# A minibinder against human MOB kinase activator 3A

An aspartate marked out the binding site on human MOB kinase activator 3A. It sat on a target helix beside a loop with exposed backbone groups, and the starting design, a 68-residue minibinder, met it with an arginine.

Target sequence: MSNPFLKQVFNKDKTFRPKRKFEPGTQRFELHKKAQASLNAGLDLRLAVQLPPGEDLNDWVAVHVVDFFNRVNLIYGTISDGCTEQSCPVMSGGPKYEYRWQDEHKFRKPTALSAPRYMDLLMDWIEAQINNEDLFPTNVGTPFPKNFLQTVRKILSRLFRVFVHVYIHHFDRIAQMGSEAHVNTCYKHFYYFVKEFGLIDTKELEPLKEMTARMCH

Starting binder: LSYYREGNIIVIEAESLSEALEEFRSILRELGVDELFLLFYRRIRRWSYFLFRDSSGRFFTFLFRRIR

Predicted starting complex, target first:
């Protein structure tokens, strides 16, 4: 996905360099100061997910679904070489949870698949939804469909299963790569977001309940 | 012009993308980030979504909304 206007703004390369520090007492300085303090407190993710005043809920939710999809897809990609037909022959979240794939095409009945196959189908399915202009409209004049949030709930429930599988079966690899803080920040953001808007049933969050309690309070 | 930031997540409301990018650049300067690479861009109605990566592999999410 590309935007010709964006290429013009960034010229020929993708470098984006900062210019100067904020002056004390400006509105910009006060917002920057708050952000620095929030890194130390760890509580501002709950504030960050809140719907901005005057903003449309579906717009806010849509942009976050795209962000979570991209970040989760990239995280899984970093450890996908350790998630194989041999290591993960059935998509699961430990011994208690097996996740079966179902769609409207080849897998019309819930089907047990390997984790790597499940992840391929899942990411392709989400990407197709995000690229469907009827579901995720680009233009301001195009409304979201009436059942948009129902679709969002399905997407986010399935994305959660990626976190479950990665944390339970591949976190040693993430730690070996030095990426655990990055993955944890992504999961905390995701969790606070789905809780803020009630986008995943509490029962579905069970596989990571203890970890979440330690991480998110 | 207003903005919010939590870690690597930056939300800016401005009258134009040019104004928002200048503010984003200022925030990155304060964070000590010297270079970002654009990975993804998507417009959803009034929001523009950008995902960047820095030289160390950290992701930065930038959300821009045009003020009506």
């Amino acid at each position: 996905m590309s935007n010709p206007f964006l290429k013009q703004v960034f010229n020929k390369d993708k470098t984006f360099r900062p210019k100067r520090k904020f002056e004390p007492g400006t509105q910009r300085f006060e917002l920057h100061k708050k952000a620095q303090a929030s890194l130390n407190a760890g509580l501002d993710l709950r504030l960050a997910v809140q719907l901005p005043p005057g903003e449309d809920l579906n717009d806010w939710v849509a942009v976050h679904v795209v962000d979570f999809f991209n970040r989760v897809n990239l995280i899984y990609g970093t450890i996908s070489d350790g998630c194989t037909e041999q290591s993960c022959p059935v998509m699961s979240g430990g011994p208690k949870y097996e996740y079966r794939w179902q769609d409207e095409h080849k897998f019309r009945k819930p089907t047990a698949l390997s984790a790597p196959r499940y992840m391929d189908l899942l990411m392709d399915w989400i990407e197709a939804q995000i690229n469907n202009e009827d579901l995720f409209p680009t233009n301001v004049g195009t409304p979201f469909p009436k059942n948009f949030l129902q679709t969002v709930r399905k997407i986010l429930s399935r994305l959660f299963r990626v976190f479950v599988h990665v944390y339970i079966h591949h976190f040693d690899r993430i730690a070996q790569m030095g990426s655990e803080a990055h993955v944890n920040t992504c999961y905390k953001h995701f969790y606070y977001f789905v809780k803020e808007f009630g986008l995943i049933d509490t029962k579905e969050l069970e596989p990571l309940k203890e970890m979440t309690a330690r991480m998110c309070h | 012009l207003s903005y919010y930031r939590e870690g690597n997540i930056i939300v800016i409301e401005a009258e134009s993308l040019s104004e928002a990018l200048e503010e984003f650049r200022s925030i990155l300067r304060e964070l000590g980030v010297d270079e970002l690479f654009l990975l993804f861009y998507r417009r959803i109605r009034r929001w523009s979504y950008f995902l960047f990566r820095d030289s160390s592999g950290r992701f930065f999410t930038f959300l821009f909304r045009r003020i009506r």

The structures and binding changes described here were predicted by a computational model, and none was observed in an experiment.

The aspartate was target Asp59, and its partner, binder Arg45, also reached the target loop from Pro137 to Phe144. The binder's strands lay across target Val63, Val66, Asp67 and Asn70, while its helix met the target's N-terminal region. Each step made substitutions in the incumbent, the best binder so far.

## The binder's helix and the arginines at the target loop

Step 1 changed tyrosine 3 to histidine, glutamate 23 to tyrosine and phenylalanine 24 to tyrosine. Predicted affinity was lower, and the starting design stayed. Binder His3 and Tyr23, at previously unengaged positions, reached target His182 and the target's N-terminus, respectively. Binder residue 24 traded target Phe16 for Phe5 as the pose moved. Binder Leu17 and Leu21 lost hydrophobic contacts, which may have outweighed the gains.

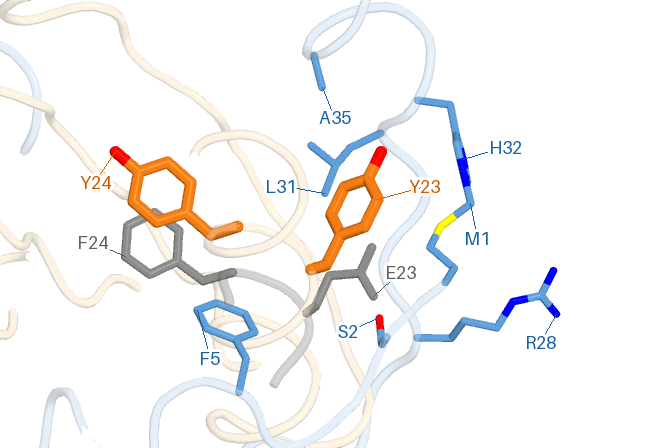
Glutamate 23 to tyrosine and phenylalanine 24 to tyrosine, with old side chains in gray, new ones in orange and target residues, including Met1, Ser2 and Phe5, in blue. Throughout, dashed lines are the polar contacts of just the one model drawn; only those that persist from model to model count as bonds in the text.

Step 2 paired serine 26 to glutamate with arginine 45 to glycine, and the modelled interface deteriorated sharply. Binder Arg45 had formed a salt bridge with target Asp59, lain against Pro137, Val140 and Phe144, and hydrogen-bonded to that loop's backbone. Glycine kept only a backbone bond to target Pro137. Lost packing and a more flexible binder loop were plausible causes, which a new salt bridge from binder Glu26 to target Arg28 did not offset.

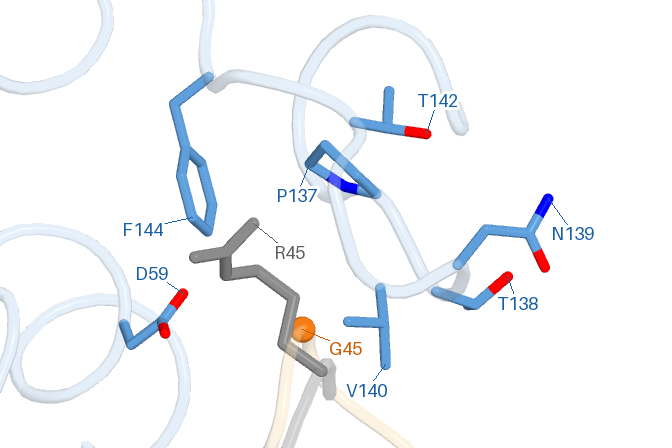
Arginine 45 to glycine, beside target Asp59, Pro137, Val140 and Phe144.

Step 3 combined leucine 17 to lysine, arginine 42 to leucine and phenylalanine 59 to serine, giving what was expected to be a much weaker binder. On strand 3, Arg42 had hydrogen-bonded to target Thr138 and the backbone of Ile130 and Phe136. Leucine's side chain, unable to do so, settled against target Thr15, Arg17 and Val66. Binder Ser59 largely gave up the packing on target Leu74 and His182, and binder residue 17 exchanged target Phe5 for polar contacts with Phe10 and Asp13. Any of these could have contributed.

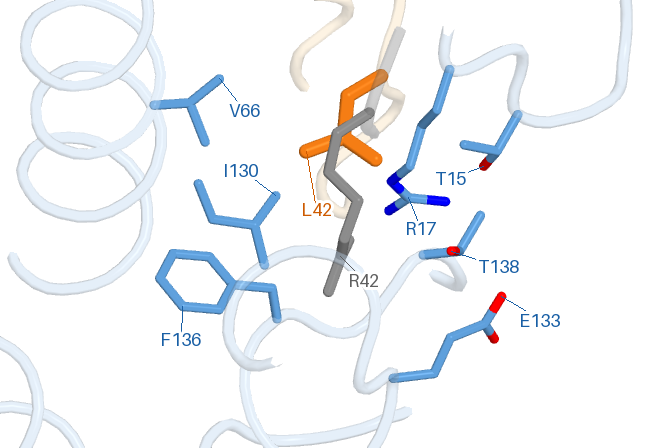
Arginine 42 to leucine, among target Thr15, Arg17, Val66, Ile130 and Phe136.

## The first strand and the helix flank

Step 4 changed tyrosine 4 to glutamate and arginine 46 to asparagine. Predicted affinity was essentially unchanged, and neither was kept. Binder residue 4 lost its packing and hydrogen bond to target Ala48, while residue 46 now only grazed target Val140. Neither original side chain appeared essential, although new contacts along strand 1 may have compensated.

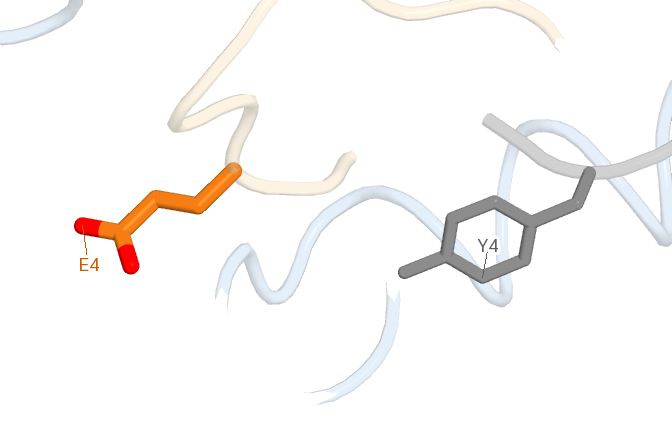
Tyrosine 4 to glutamate, with the old binder overlaid on the new pose and no target residue near enough to draw.

With arginine 5 to valine and glutamate 22 to glutamine in step 5, the modelled interface deteriorated. Binder Val5 packed against target Ala35 and Leu39, where arginine had made little contact. On the binder's helix, neutral Gln22 lost the salt bridge to target Lys19 and met Phe16 instead. Binder Leu21, Phe24 and Leu28 all left that ring, so the strand's gain may have come at the helix's expense.

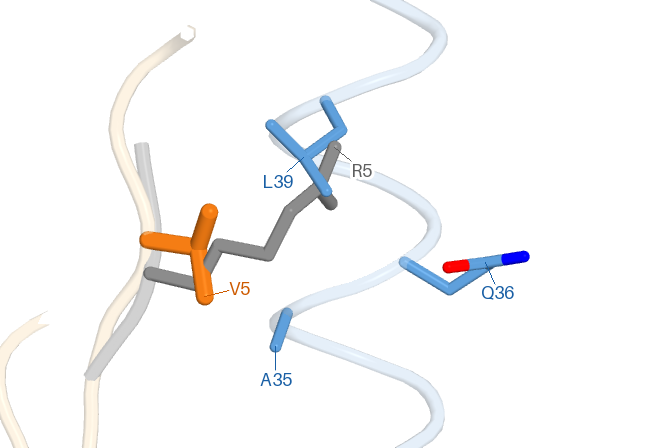
Arginine 5 to valine, near target Ala35, Gln36 and Leu39.

Step 6 changed glutamate 30 to serine and arginine 42 to glutamate. Predicted affinity was far lower, and the binder could not be placed reliably, leaving no new contacts to interpret. Binder Glu30 had only brushed target Phe22 and His32. Position 42 was the likelier cause, since a carboxylate could not donate hydrogen bonds to the target backbone as arginine had.

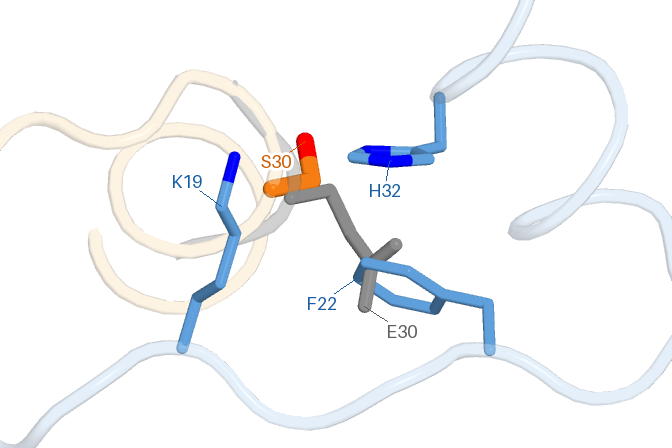
Glutamate 30 to serine, with the old binder overlaid on the new pose near target Lys19, Phe22 and His32.

## The sheet across the target's helices

Step 7 introduced glutamate 22 to tyrosine, tyrosine 41 to tryptophan and tyrosine 49 to valine. The result was expected to be a weaker binder. Binder Tyr22 replaced a salt bridge with packing around target Phe16 and Pro18, and binder Trp41 added target Met1 and Asn3 to the existing Leu6 contact. On strand 4, Val49 still touched target Val66 and Asp67 but lost Val63 and the hydrogen bonds to Asp67 and Asn70. A purely nonpolar group may have suited this partly polar patch poorly.

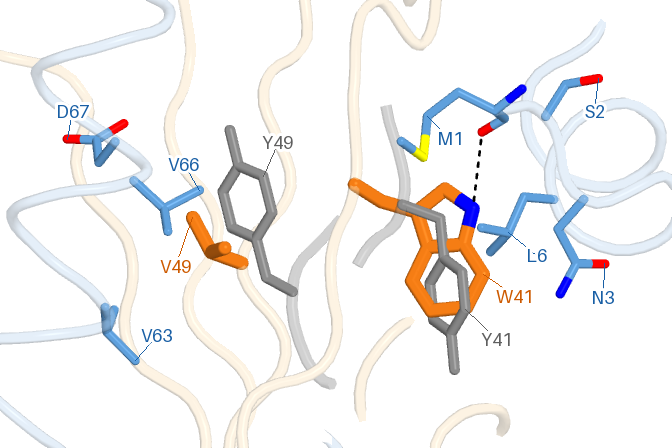
Tyrosine 49 to valine and tyrosine 41 to tryptophan, with target Met1, Leu6, Val66 and Asp67.

Step 8 brought tyrosine 41 to glutamate, arginine 43 to lysine and leucine 63 to phenylalanine, and predicted affinity was lower. Binder Phe63 extended its contact from target Val63 to His64 and Asp67, while binder Lys43 loosened from target Thr138. Binder residue 41 left target Leu6 and, now acidic, lay near target Glu23. Repulsion there may have contributed, though the whole pose also moved.

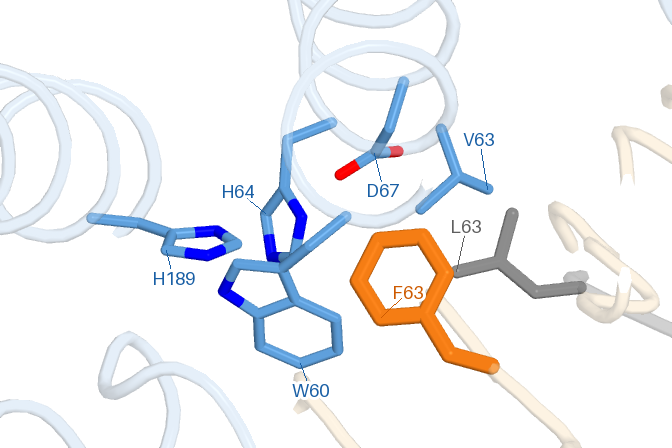
Leucine 63 to phenylalanine, facing target Trp60, Val63, His64 and Asp67.

Step 9 changed glutamate 6 to tyrosine and phenylalanine 59 to valine. The modelled interface improved, and this design became the incumbent. Binder Glu6 had rested against target Asp44 and Ala48, whereas tyrosine lay on Gly42, Leu43 and Leu45. Replacing an acid beside another acid with a ring able to pack on leucines was a plausible benefit. Binder Val59 preserved the contacts with target Leu74 and His182, and the helix shed some packing as the pose shifted. The effects of the two substitutions could not be separated.

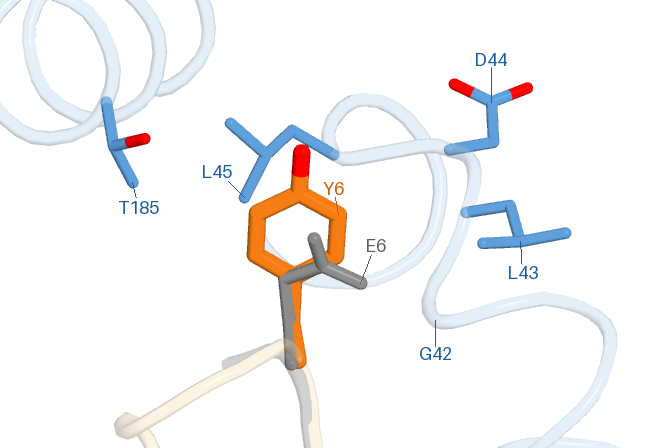
Glutamate 6 to tyrosine, with the old binder overlaid on the new pose beside target Gly42, Leu43, Asp44 and Leu45.

In step 10, isoleucine 44 to valine and threonine 61 to isoleucine left predicted affinity about level, so the incumbent stayed. Binder Val44 covered the same hydrophobic patch as isoleucine, target Ala62, Val63 and Val66. On strand 5, Ile61 gave up the hydrogen bond to target Asp67 but packed on Asp67 and Arg71, suggesting that this bond was replaceable.

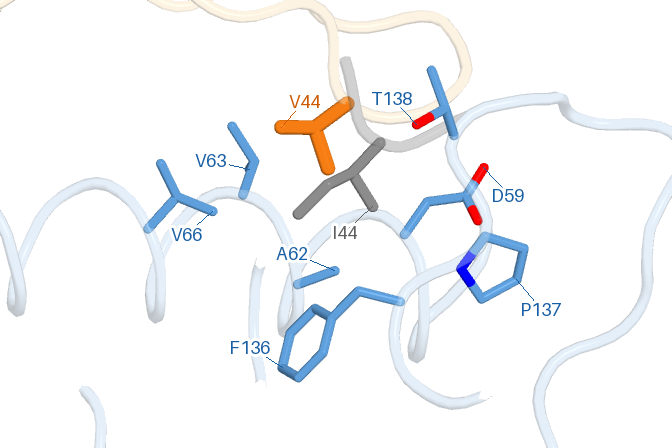
Isoleucine 44 to valine, against target Ala62, Val63 and Val66.

Step 11 changed tyrosine 4 to serine and leucine 36 to isoleucine. This was expected to be a stronger binder, and both were carried forward. Binder residue 4 lost its contact with target Ala48, and residue 36 had no steady partner before or after. Binder Tyr6 moved from target Leu45 onto Leu47 and Ala48, perhaps using room left by the smaller serine. The substituted residues' own contacts did not explain the gain.

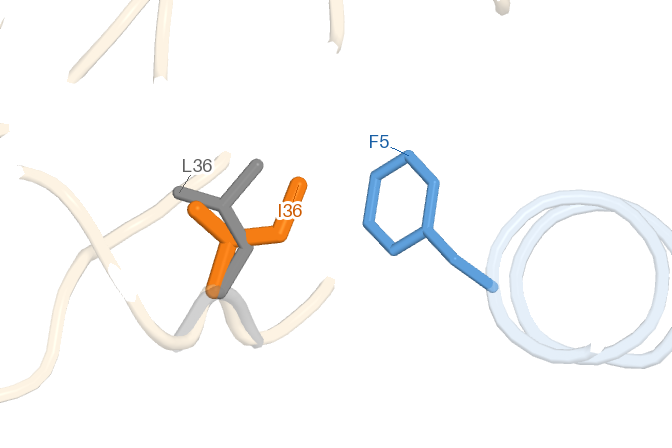
Leucine 36 to isoleucine, with the old binder overlaid on the new pose and target Phe5 drawn.

Step 12 combined glutamate 13 to tyrosine, serine 26 to arginine and isoleucine 44 to valine. Predicted affinity was slightly higher, and all three entered the incumbent. Binder Tyr13 only skimmed target Pro52 and Glu55, and binder Arg26 found no lasting partner. Binder Val44 held target Ala62 and Val63 but no longer reached Phe144. The small gain may have come from the adjusted pose, in which binder Arg46 formed a salt bridge with target Asp59 and binder Arg42 packed on target Ile130.

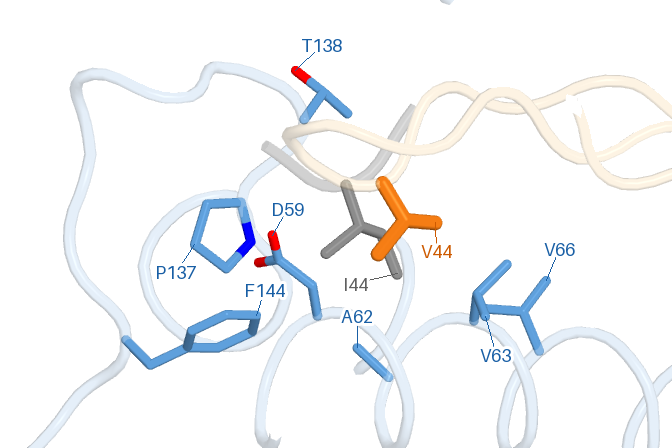
Isoleucine 44 to valine, with target Asp59, Ala62, Val63 and Phe144.

## The binder's loop at target Asp59 and the adjoining strands

Step 13 changed arginine 42 to glutamine, arginine 45 to alanine and arginine 46 to asparagine. The modelled interface held about steady, and the incumbent was retained. Binder Gln42 still hydrogen-bonded to the backbone of target Ile130. Binder Ala45 packed on target Asp59 and Phe144 and made a backbone bond to Pro137, while binder Asn46 replaced its predecessor's salt bridge to Asp59 with a hydrogen bond. Positive charge here therefore seemed dispensable when packing and hydrogen bonding survived, though new strand 3 contacts may have helped.

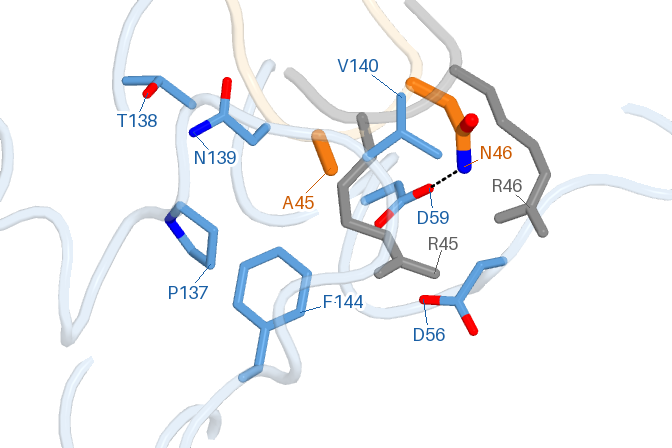
Arginine 45 to alanine and arginine 46 to asparagine, beside target Asp59, Pro137, Val140 and Phe144.

Tyrosine 41 to valine and arginine 58 to aspartate, in step 14, made little difference to predicted affinity and were not adopted. Binder position 41 had no stable target contact in either form. On strand 5, Asp58 gained a hydrogen bond to target His182, but neighbouring Val59 lost target Leu74, possibly an even trade.

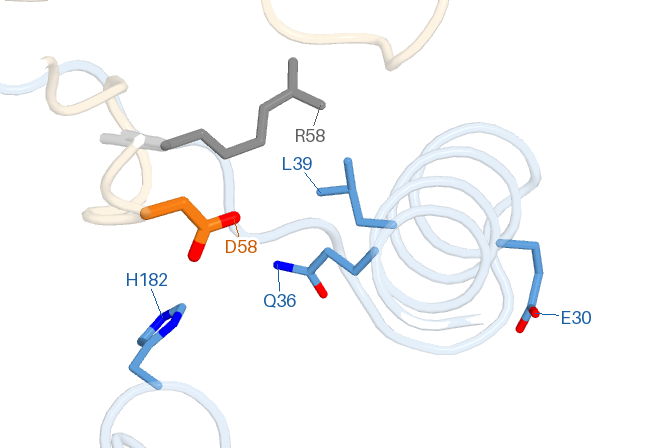
Arginine 58 to aspartate, with target Glu30, Gln36, Leu39 and His182.

Step 15 changed valine 44 to isoleucine and tryptophan 47 to methionine, and the modelled interface deteriorated. Binder Ile44 regained target Phe144. Binder Met47 kept target Glu55 and Trp60 but exchanged Asp59 for Val63, and the salt bridge from binder Arg46 disappeared. Since isoleucine and valine had behaved similarly before, loss of the broad indole ring was the likelier cause, although it was not tested alone.

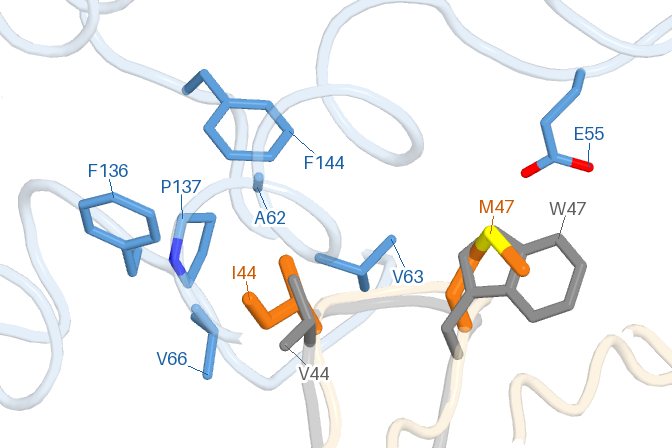
Valine 44 to isoleucine and tryptophan 47 to methionine, near target Glu55, Ala62, Val63 and Phe144.

Step 16 made phenylalanine 40 to alanine, arginine 45 to glycine and arginine 46 to asparagine substitutions, yielding an expected weaker binder. Binder Ala40 was too short to preserve the packing on target Val66 and Asn70. Binder Gly45 again kept only a backbone bond to target Pro137, while binder Asn46 hydrogen-bonded to target Asp59. Asparagine had been tolerated earlier, which pointed toward lost packing at position 40, position 45 or both.

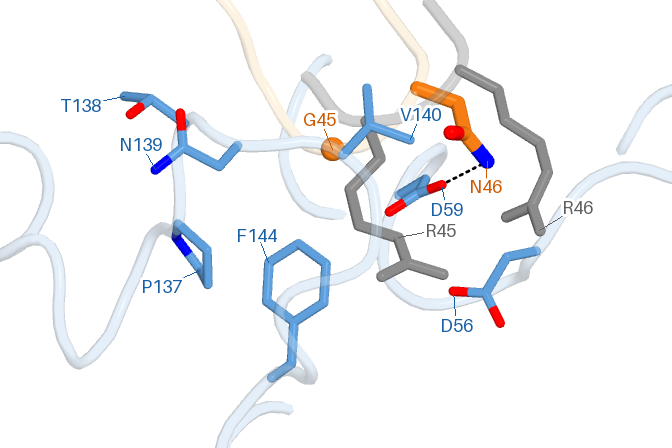
Arginine 45 to glycine and arginine 46 to asparagine, with target Asp59, Pro137 and Val140.

Step 17 changed tyrosine 49 to asparagine and arginine 53 to tyrosine. Predicted affinity was much the same, and the incumbent stood. Binder Asn49 lost target Val63, Val66 and Asn70 but, unlike the earlier valine, kept a hydrogen bond to Asp67. Binder residue 53, formerly almost free, now lay against target Leu31, His32 and Leu74. Either the retained bond or this new packing could have cushioned the loss of the ring.

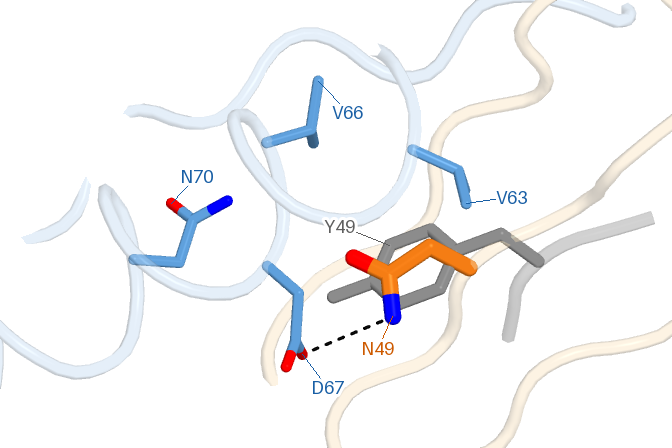
Tyrosine 49 to asparagine, facing target Val63, Val66, Asp67 and Asn70.

After isoleucine 9 to glutamine, arginine 45 to leucine and glycine 57 to tyrosine in step 18, predicted affinity was far lower. No dependable pose emerged, so contacts could not explain the result. Binder Ile9 had packed on target His189, and binder Gly57 had scarcely met target Gln27. Branched leucine may have fitted poorly against the target loop, or replacing glycine may have strained the binder's fold.

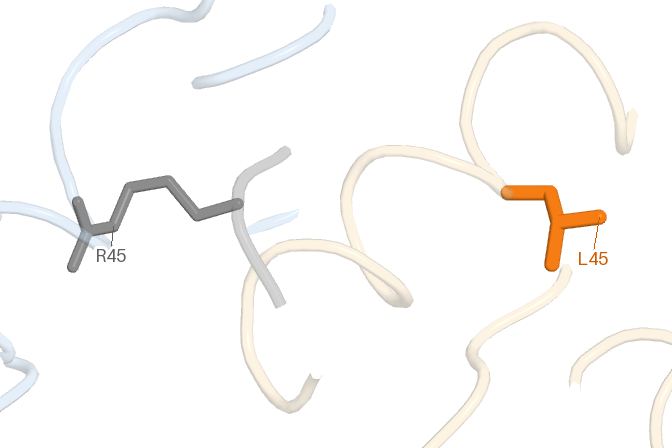
Arginine 45 to leucine, with the old binder overlaid on the new pose and no target residue close enough to show.

Step 19 changed phenylalanine 40 to tyrosine, valine 44 to tyrosine and threonine 61 to asparagine. The modelled interface deteriorated greatly. Binder Tyr40 retained target Val66 and Asn70, and binder Asn61 kept a hydrogen bond to target Asp67. Binder Tyr44 left target Val63 and pushed toward Phe136, Pro137, Thr138 and Phe144. Its bulk may have displaced its neighbours, since binder Arg42, Arg45 and Arg46 lost contacts with target Phe136, Pro137 and Asp59, respectively.

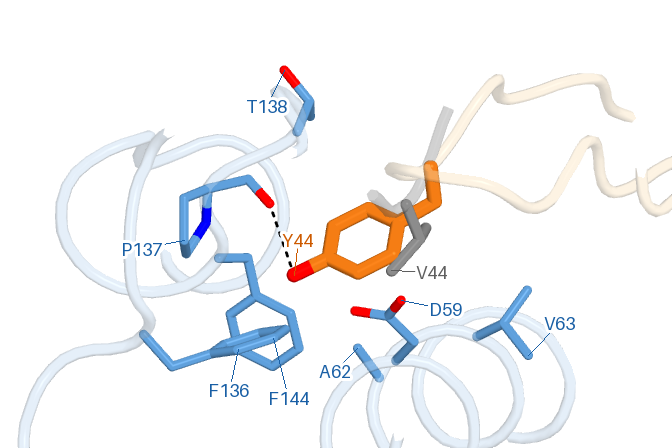
Valine 44 to tyrosine, among target Ala62, Phe136, Pro137, Thr138 and Phe144.

## The whole interface

The best design was the incumbent from step 12, which had a confidently modelled interface and was expected to be a much stronger binder than the start. It carried tyrosine 4 to serine, glutamate 6 to tyrosine, glutamate 13 to tyrosine, serine 26 to arginine, leucine 36 to isoleucine, isoleucine 44 to valine and phenylalanine 59 to valine.

Final binder: LSYSRYGNIIVIYAESLSEALEEFRRILRELGVDEIFLLFYRRVRRWSYFLFRDSSGRVFTFLFRRIR

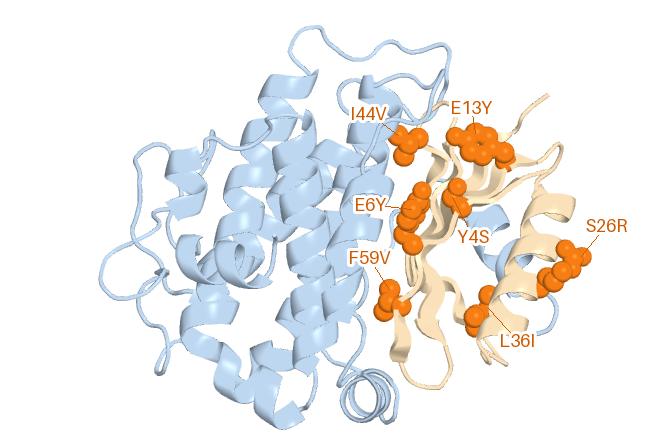
The final complex, with the target in pale blue, the binder in pale orange and side chains that differ from the start as orange spheres.

The predictions favored an interface carried by the binder's sheet and loop, with the helix retaining only Leu21 against target Phe5. Because substitutions always came in groups, the preferences at individual positions remained inferences.

Around target Asp59, they favored a hydrogen-bond donor at binder position 42 for the backbone of target Ile130, and a compact hydrophobic residue at 44 for target Ala62 and Val63. Binder position 45 suited a residue that packed on target Asp59 and Phe144, as arginine and alanine both did, and tryptophan was preferred at 47. Farther along the sheet, they favored an aromatic ring at binder position 40, a hydrogen-bond partner for target Asp67 at 49, and a hydrophobic residue at 59 for target Leu74. On strand 1, the preferred arrangement put Tyr6 against target Leu47 and Ala48, with a small residue at binder position 4.

The binder choices to avoid, on these predictions, were leucine or glutamate at 42, tyrosine at 44, glycine or leucine at 45, and substitutions that gained peripheral contacts while giving up packing or hydrogen bonds at the centre.